A tyrosine on a beta strand, with aliphatic side chains close by, is the landmark of this site on a BFN domain-containing protein from Planctomycetia. The starting design was a helical minibinder of 75 residues. Every structure and outcome here was computed, and none was measured.

Target sequence: MTHDLLCSVVDALGGELDSVLISEVQGHTYFARLRVKVDGQIIEVDSRPSDAIAVAVTCEPPLPIYIEEEVLIEAVEN

Starting binder: PPSLLDAILLLINILAEEFGNEEIVERAIEKMEEVLKEYGYDDLDEEEIDGDDEEFQEILSKVAKEILEFYEENR

Backbone model:
């Protein structure tokens, strides 16, 4: 439901959803970005990881879920 | 180097923290194992998959979807 509205807004602006990135960890909190392609440029929008992941898995086709290597390394080490 | 297992476990932990339900972690790991077995992987610790691999994204997306649905059912 919320994801359908997001897609409609992005489409109306002439863009398309591109991907999701788990981009950072601060303390025990993870951050994500929704990457949107508009006019050949990538615009990144801050998001909670759960919201970004939900958008990615409900799209057709699903959006790629990327994770910064530094975030993975920190998670493994802690 | 980071592996598919590391990525999936990170997603599981992120979602568990946001929803606060430790019972889901064990179920999510079981689902991850089922999905990996469908793709022919029996040893979770030895799988290194290139980041642009279509199979990697299919597995990750499938596991993530199942975990989210499970959390939604247990709210």
């Amino acid at each position: 439901m919320t994801h359908d509205l997001l897609c409609s807004v992005v489409d109306a602006l002439g863009g398309e959803l591109d991907s999701v990135l788990i981009s950072e960890v601060q303390g025990h909190t993870y951050f994500a970005r929704l990457r949107v392609k508009v006019d050949g440029q990538i615009i990144e929008v801050d998001s909670r990881p759960s919201d970004a992941i939900a958008v990615a898995v409900t799209c057709e086709p699903p959006l790629p879920i990327y994770i910064e290597e530094e975030v993975l390394i920190e998670a493994v080490e802690n | 180097p980071p592996s598919l297992l590391d990525a999936i476990l990170l997603l599981i932990n992120i979602l568990a923290e946001e929803f606060g339900n430790e019972e889901i972690v064990e179920r999510a790991i079981e689902k991850m194992e089922e999905v990996l077995k469908e793709y022919g992987y029996d040893d979770l610790d030895e799988e290194e998959i290139d980041g642009d691999d279509e199979e990697f994204q299919e597995i990750l997306s499938k596991v993530a979807k199942e975990i989210l649905e499970f959390y939604e059912e247990n709210r």

The binder's first helix laid Leu10 and Ile14 against that tyrosine, the target's Tyr30. It also set Leu11 and Leu15 on target Ile53, while its Glu18 hydrogen-bonded to target Ser50. From the third helix, Gln57 bonded to the backbone of target Ile65, and Leu68 rested on target Ile53 and Ala54.

The first trial, P2A/Q57R/K65I, was likely a large setback for predicted binding. The original residues had touched target Leu72, Ile73, Pro64, Ile65 and Val57. The variant could not be placed reliably, so no single swap could be blamed.

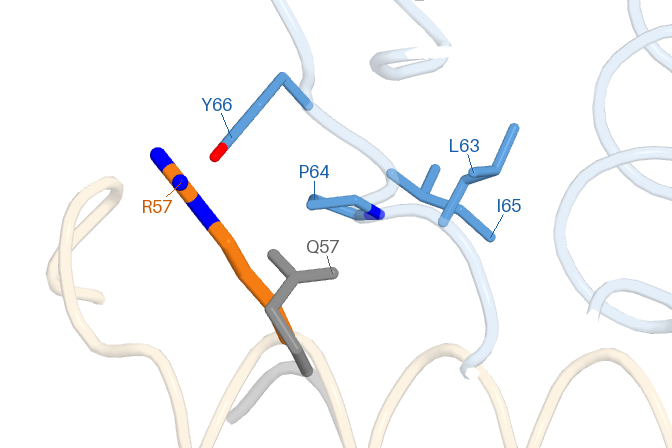
Q57R, laid onto the earlier pose near target Pro64 and Ile65, with the old side chain gray, the new one orange and the target blue. Only one of the repeated predictions is pictured each time, with dashes for its possible hydrogen bonds; the description keeps to bonds found in a majority of the models.

For L10V, predicted affinity stayed about level with the starting design. The shorter valine kept target Tyr30, Ile67 and Leu72 and traded Ala75 for Val71. Binder Ile14 gained target Ile22 and Ile53, perhaps making up for the lost bulk.

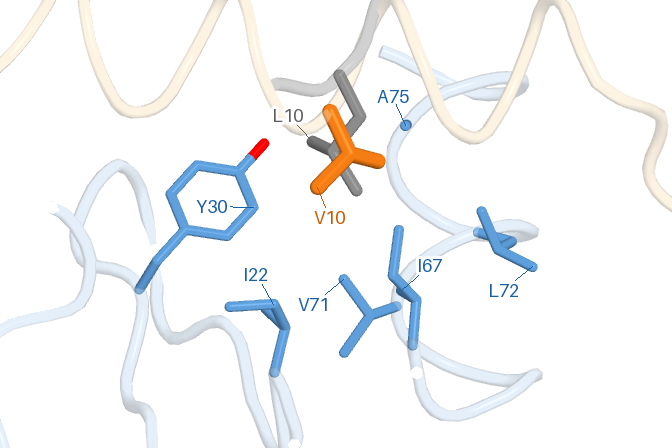
L10V among target Tyr30, Ile67, Val71, Leu72 and Ala75.

The modeled complex suggested that P2V left binding essentially unchanged. Valine in this binder loop held target Leu72 but let go of Ile73, a contact that seemed dispensable.

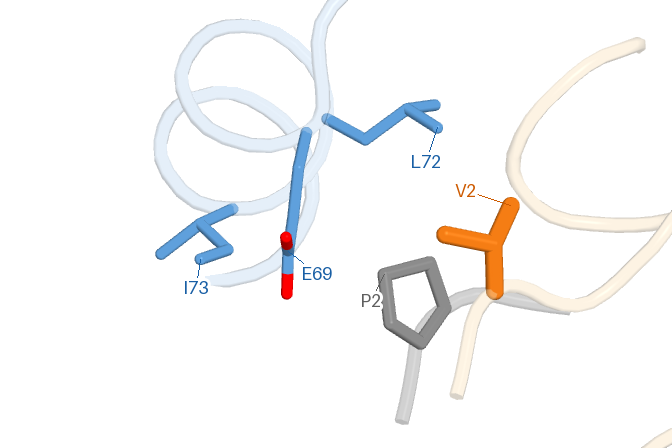
P2V beside target Leu72 and Ile73.

Q57E was a predicted setback. Glutamate lay against target Tyr66, giving up Pro64 and the hydrogen bond to the Ile65 backbone. Glutamine's amide can donate a hydrogen bond and a charged carboxylate cannot, which may explain the loss.

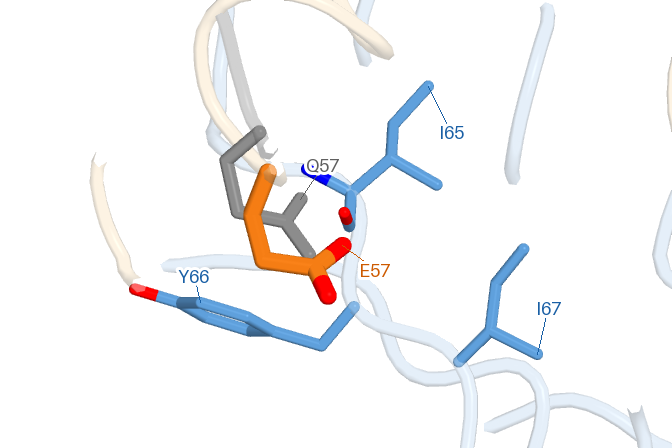
Q57E near target Ile65 and Tyr66, with the old binder laid onto the new pose.

With S61R, predicted affinity improved. Serine, on the binder's third helix, had only grazed target Val57 and Pro62. Arginine settled against both, reached target Leu63 and hydrogen-bonded to its backbone, probably because it offers a long hydrocarbon stem with a donor at the tip. Binder Asp52 also gained a hydrogen bond to target Tyr66. This became the best design so far, and Arg61 was carried forward.

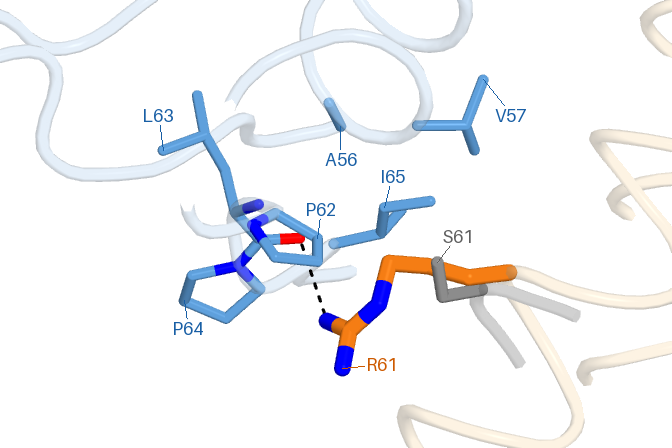
S61R beside target Val57, Pro62 and Leu63.

Modeling suggested that adding L60K made little difference to binding. Leucine had brushed target Ile65, whereas lysine bonded to its backbone, and binder Leu11 moved from target Ile53 to Ile65 and Ile67. A new hydrogen bond need not bring a net gain, and the swap was dropped.

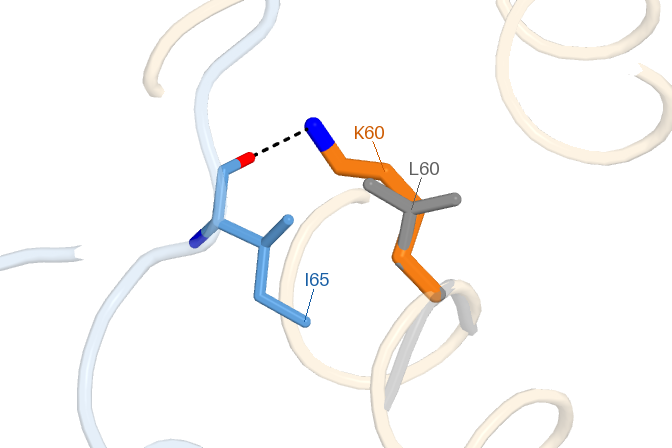
L60K next to target Ile65.

L15I/E17L/R61A was likely a major step back in predicted binding. Leu17 met target His28 and Tyr30, but Ile15 lost leucine's hold on target Ser50 and Ile53, and Ala61 kept none of arginine's contacts. The binder shifted, plausibly because both of its contacting helices had lost support.

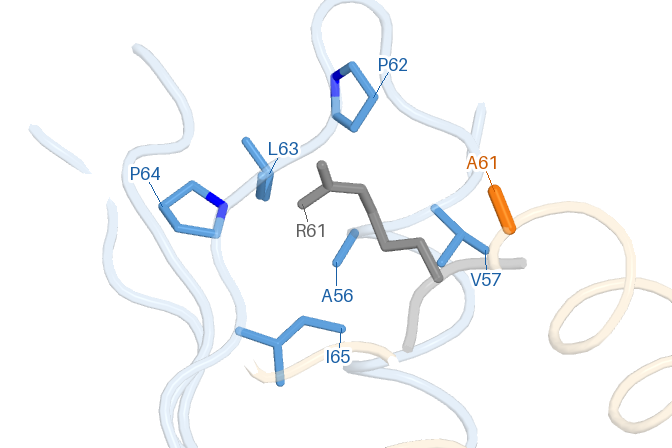
R61A near target Val57, Pro62 and Leu63.

For P2V/E48V/R61Q, computed affinity declined from the best design so far. Gln61 kept target Pro62 and the Leu63 backbone bond but no longer packed against Val57 or Leu63. Binder position 48 made no lasting contact either way, and P2V alone had been neutral earlier, so the reduced packing was a reasonable but unproven suspect.

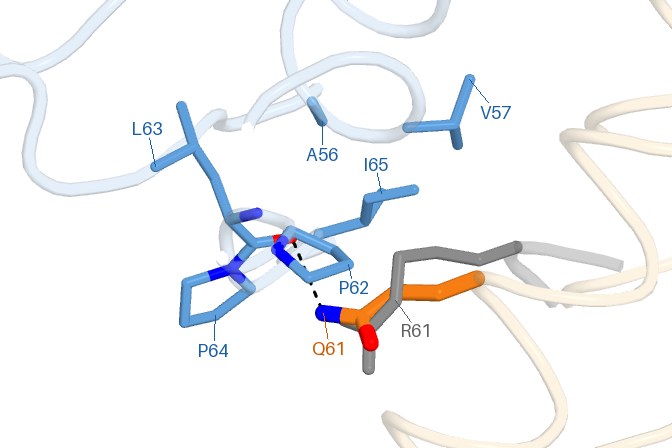
R61Q near target Val57, Pro62 and Leu63.

The prediction for A7Y/E17A/A64Y was much looser binding, with no dependable pose. Binder Ala7 had sat against target Leu72, Ala64 had skimmed target Ile53 and Val57, and Glu17 had just reached target His28. Aromatic rings may not have fitted where the alanines had been.

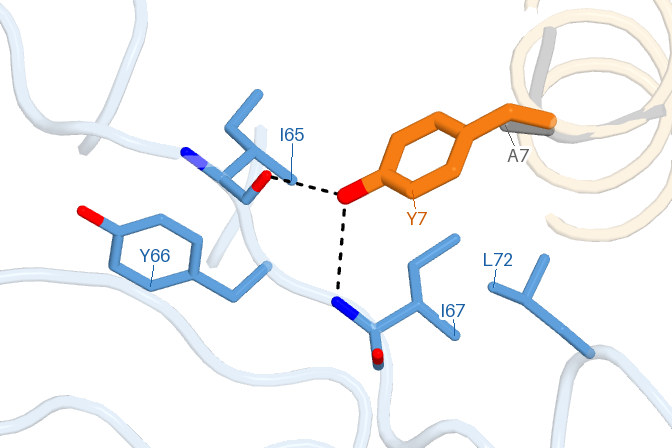
A7Y with target Ile65, Tyr66, Ile67 and Leu72.

A7P/I14V/L68V came out as a predicted setback. Pro7 and Val14 kept their predecessors' partners, while Val68 held target Ala54 but fell short of Ile53. Proline and valine also suit helices less well than alanine and leucine, so the cost could have been shared.

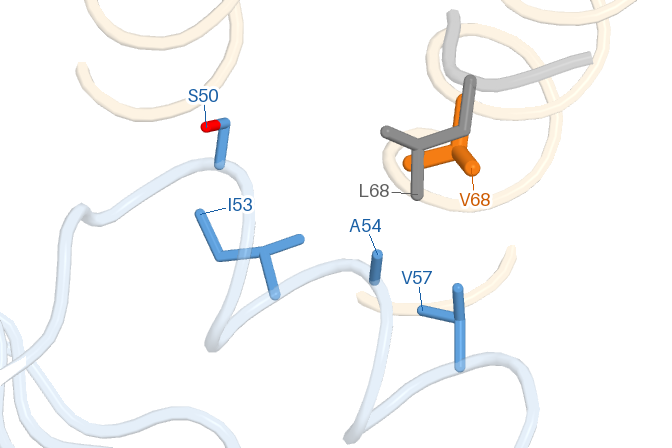
L68V facing target Ile53 and Ala54.

With A7F/L11K/R61F, expected affinity fell steeply, and the binder's placement became uncertain. Lysine put a charge where Leu11 had covered the target's hydrophobic Ile53, Phe61 lacked arginine's side-chain donors, and Phe7 added bulk by target Leu72. Any of these could have hurt.

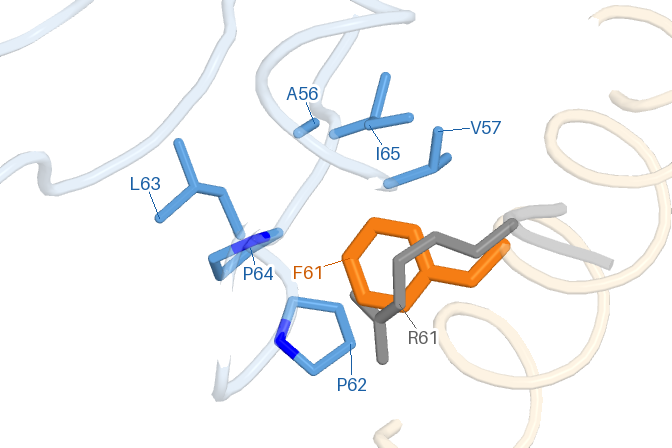
R61F with target Val57, Pro62 and Leu63.

The modeled complex suggested that L10V/L15T/I49L greatly loosened binding. The pose moved, leaving Val10 on target Ile22 and Tyr30. Thr15 lost target Ser50 and Ile53, and the loop residue Leu49 lost target Leu72. Since L10V alone had been tolerated, suspicion fell more on the other swaps.

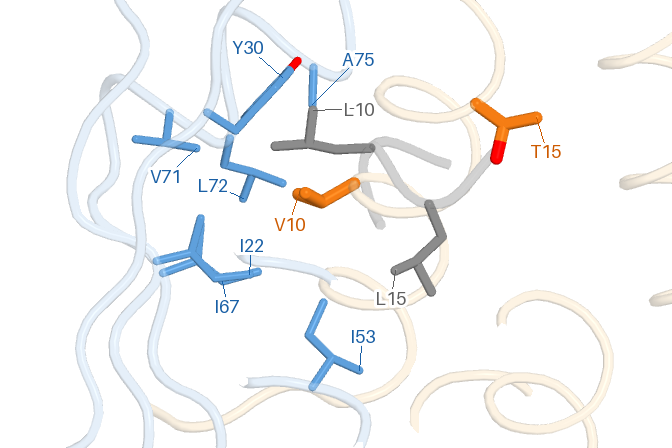
L10V and L15T with target Ile22, Tyr30, Ile53 and Leu72.

I14F/D52Y/Q57I was a large predicted setback and yielded no trustworthy pose. It removed the side chains that had hydrogen-bonded to target Tyr66 and the Ile65 backbone. It also put a rigid ring where binder Ile14 had nestled against target Tyr30 and Pro49, possibly crowding that spot.

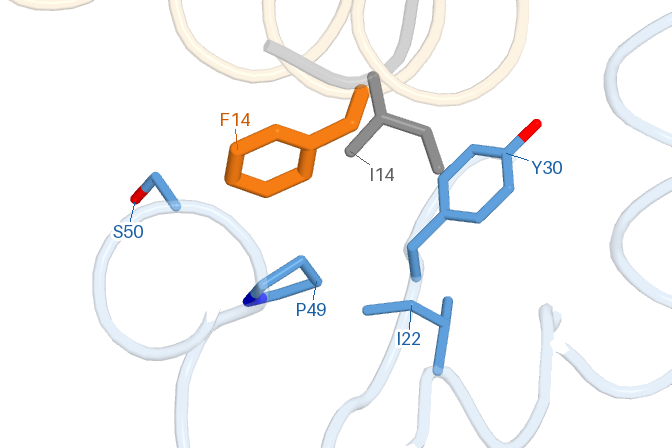
I14F with target Ile22, Tyr30 and Pro49.

For V25A, predicted affinity held steady. This position lay on the binder's second helix, and neither side chain made lasting contact with the target.

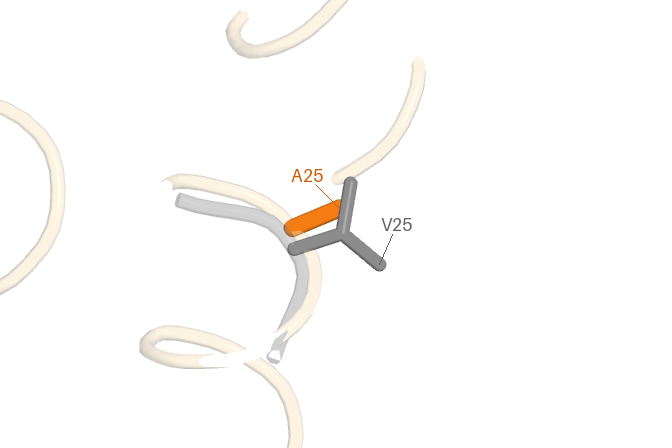
V25A, with no target residue close enough to draw.

Modeling suggested that P2V/N13K/D43N weakened binding. Val2 again lost target Ile73, Lys13 came only lightly against target Tyr30, and binder position 43 stayed out of the interface. These small changes did not explain the decline.

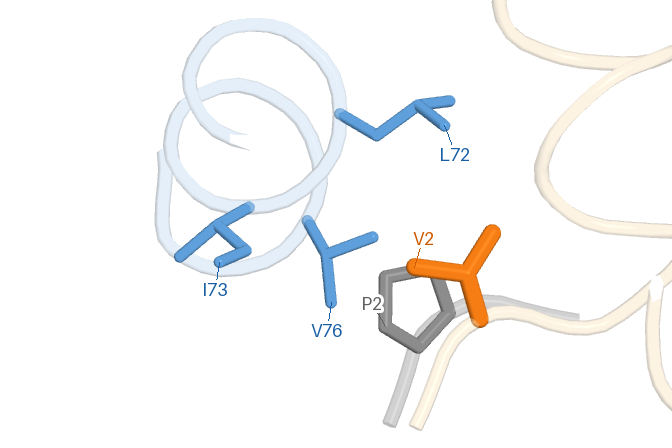
P2V near target Leu72, Ile73 and Val76.

L10V/L15H/A64M was likely a severe setback for predicted binding. His15 still touched target Ser50 and Ile53, and Val10 still met target Tyr30 and Leu72. Met64 pressed onto target Ile53, while binder Leu68 came off it. A polar ring or extra bulk may have suited that hydrophobic surface poorly.

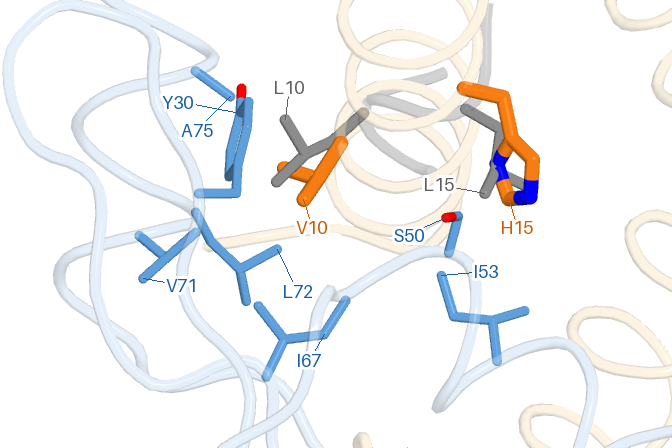
L10V and L15H with target Tyr30, Ser50, Ile53 and Leu72.

With L11M/E18D/Q57P, computed affinity dropped sharply. Asp18 formed a salt bridge with target Arg48 but lost glutamate's bond to the Ser50 backbone, and Met11 only skimmed target Ile53 and Ile65. Pro57 bonded to target Ile65 through its own backbone, yet binder Arg61 lost its bond to target Leu63, perhaps because proline disturbed the helix.

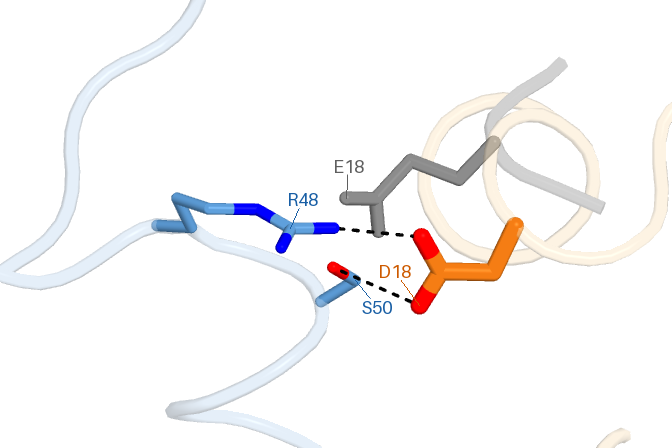
E18D near target Arg48 and Ser50, with the old binder laid onto the new pose.

The modeled complex suggested that A7T/L10A/K65L tightened binding. Thr7 stayed on target Leu72, and Leu65, like lysine before it, hardly reached target Val57. Ala10 kept target Leu72 but released Tyr30 and Ala75. Meanwhile binder Ile14 gained target Ile22 and Ile67, and binder Asn13 bonded to the backbone of target Ala75. A smaller residue at position 10 may have let the helix settle closer, although valine there had brought no gain and none of these swaps was tested alone. All three joined Arg61 in the best design so far.

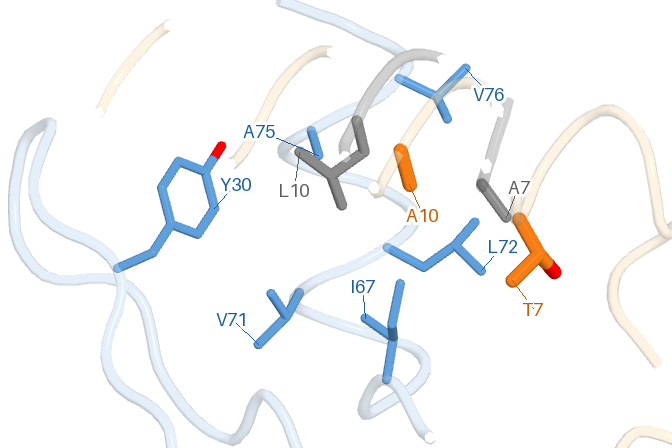
L10A and A7T with target Tyr30, Ile67, Leu72 and Ala75.

L15I/E18H/L65D was a heavy predicted setback, leaving the pose unresolved. Leu15 had rested on target Pro49, Ser50 and Ile53, and Glu18 had paired with target Arg48 and bonded to Ser50. Histidine could not supply that negative charge, and Asp65 brought a charge near the target's nonpolar Val57, so several causes were plausible.

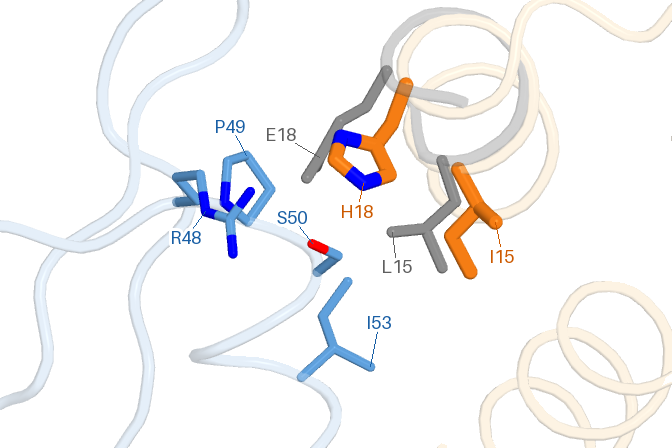
E18H and L15I with target Arg48, Pro49, Ser50 and Ile53.

The best design overall carried A7T/L10A/S61R/K65L and was predicted to bind far better than the start, with a confidently modeled interface.

Final binder: PPSLLDTILALINILAEEFGNEEIVERAIEKMEEVLKEYGYDDLDEEEIDGDDEEFQEILRKVALEILEFYEENR

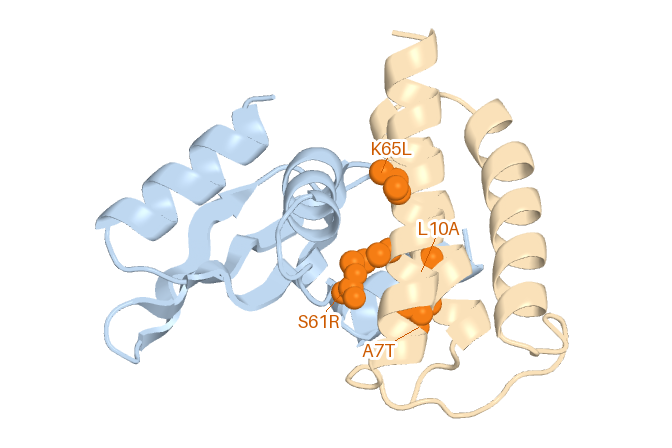
The whole final complex, target pale blue and binder pale orange, with side chains that differ from the start as orange spheres.

Against this target, the predictions favored a first helix with small side chains at positions 7 and 10 facing target Leu72, Ile14 beside target Tyr30, and leucines at 11 and 15 over target Ile53. Glu18 served target Arg48 and Ser50. Every variant that replaced Leu15 fared far worse, though always alongside other swaps, so these first-helix preferences remained inferences.

The clearest evidence came from the third helix, where the predictions favored side chains that both packed and hydrogen-bonded to the target's backbone: Gln57 at target Ile65 and Arg61 at target Leu63. Leu68 added cover for target Ile53 and Ala54. The predictions argued against glutamate at binder position 57 and, less certainly, against replacing Arg61, putting aromatic rings at 7, 14 or 64, or bringing polar side chains onto target Ile53.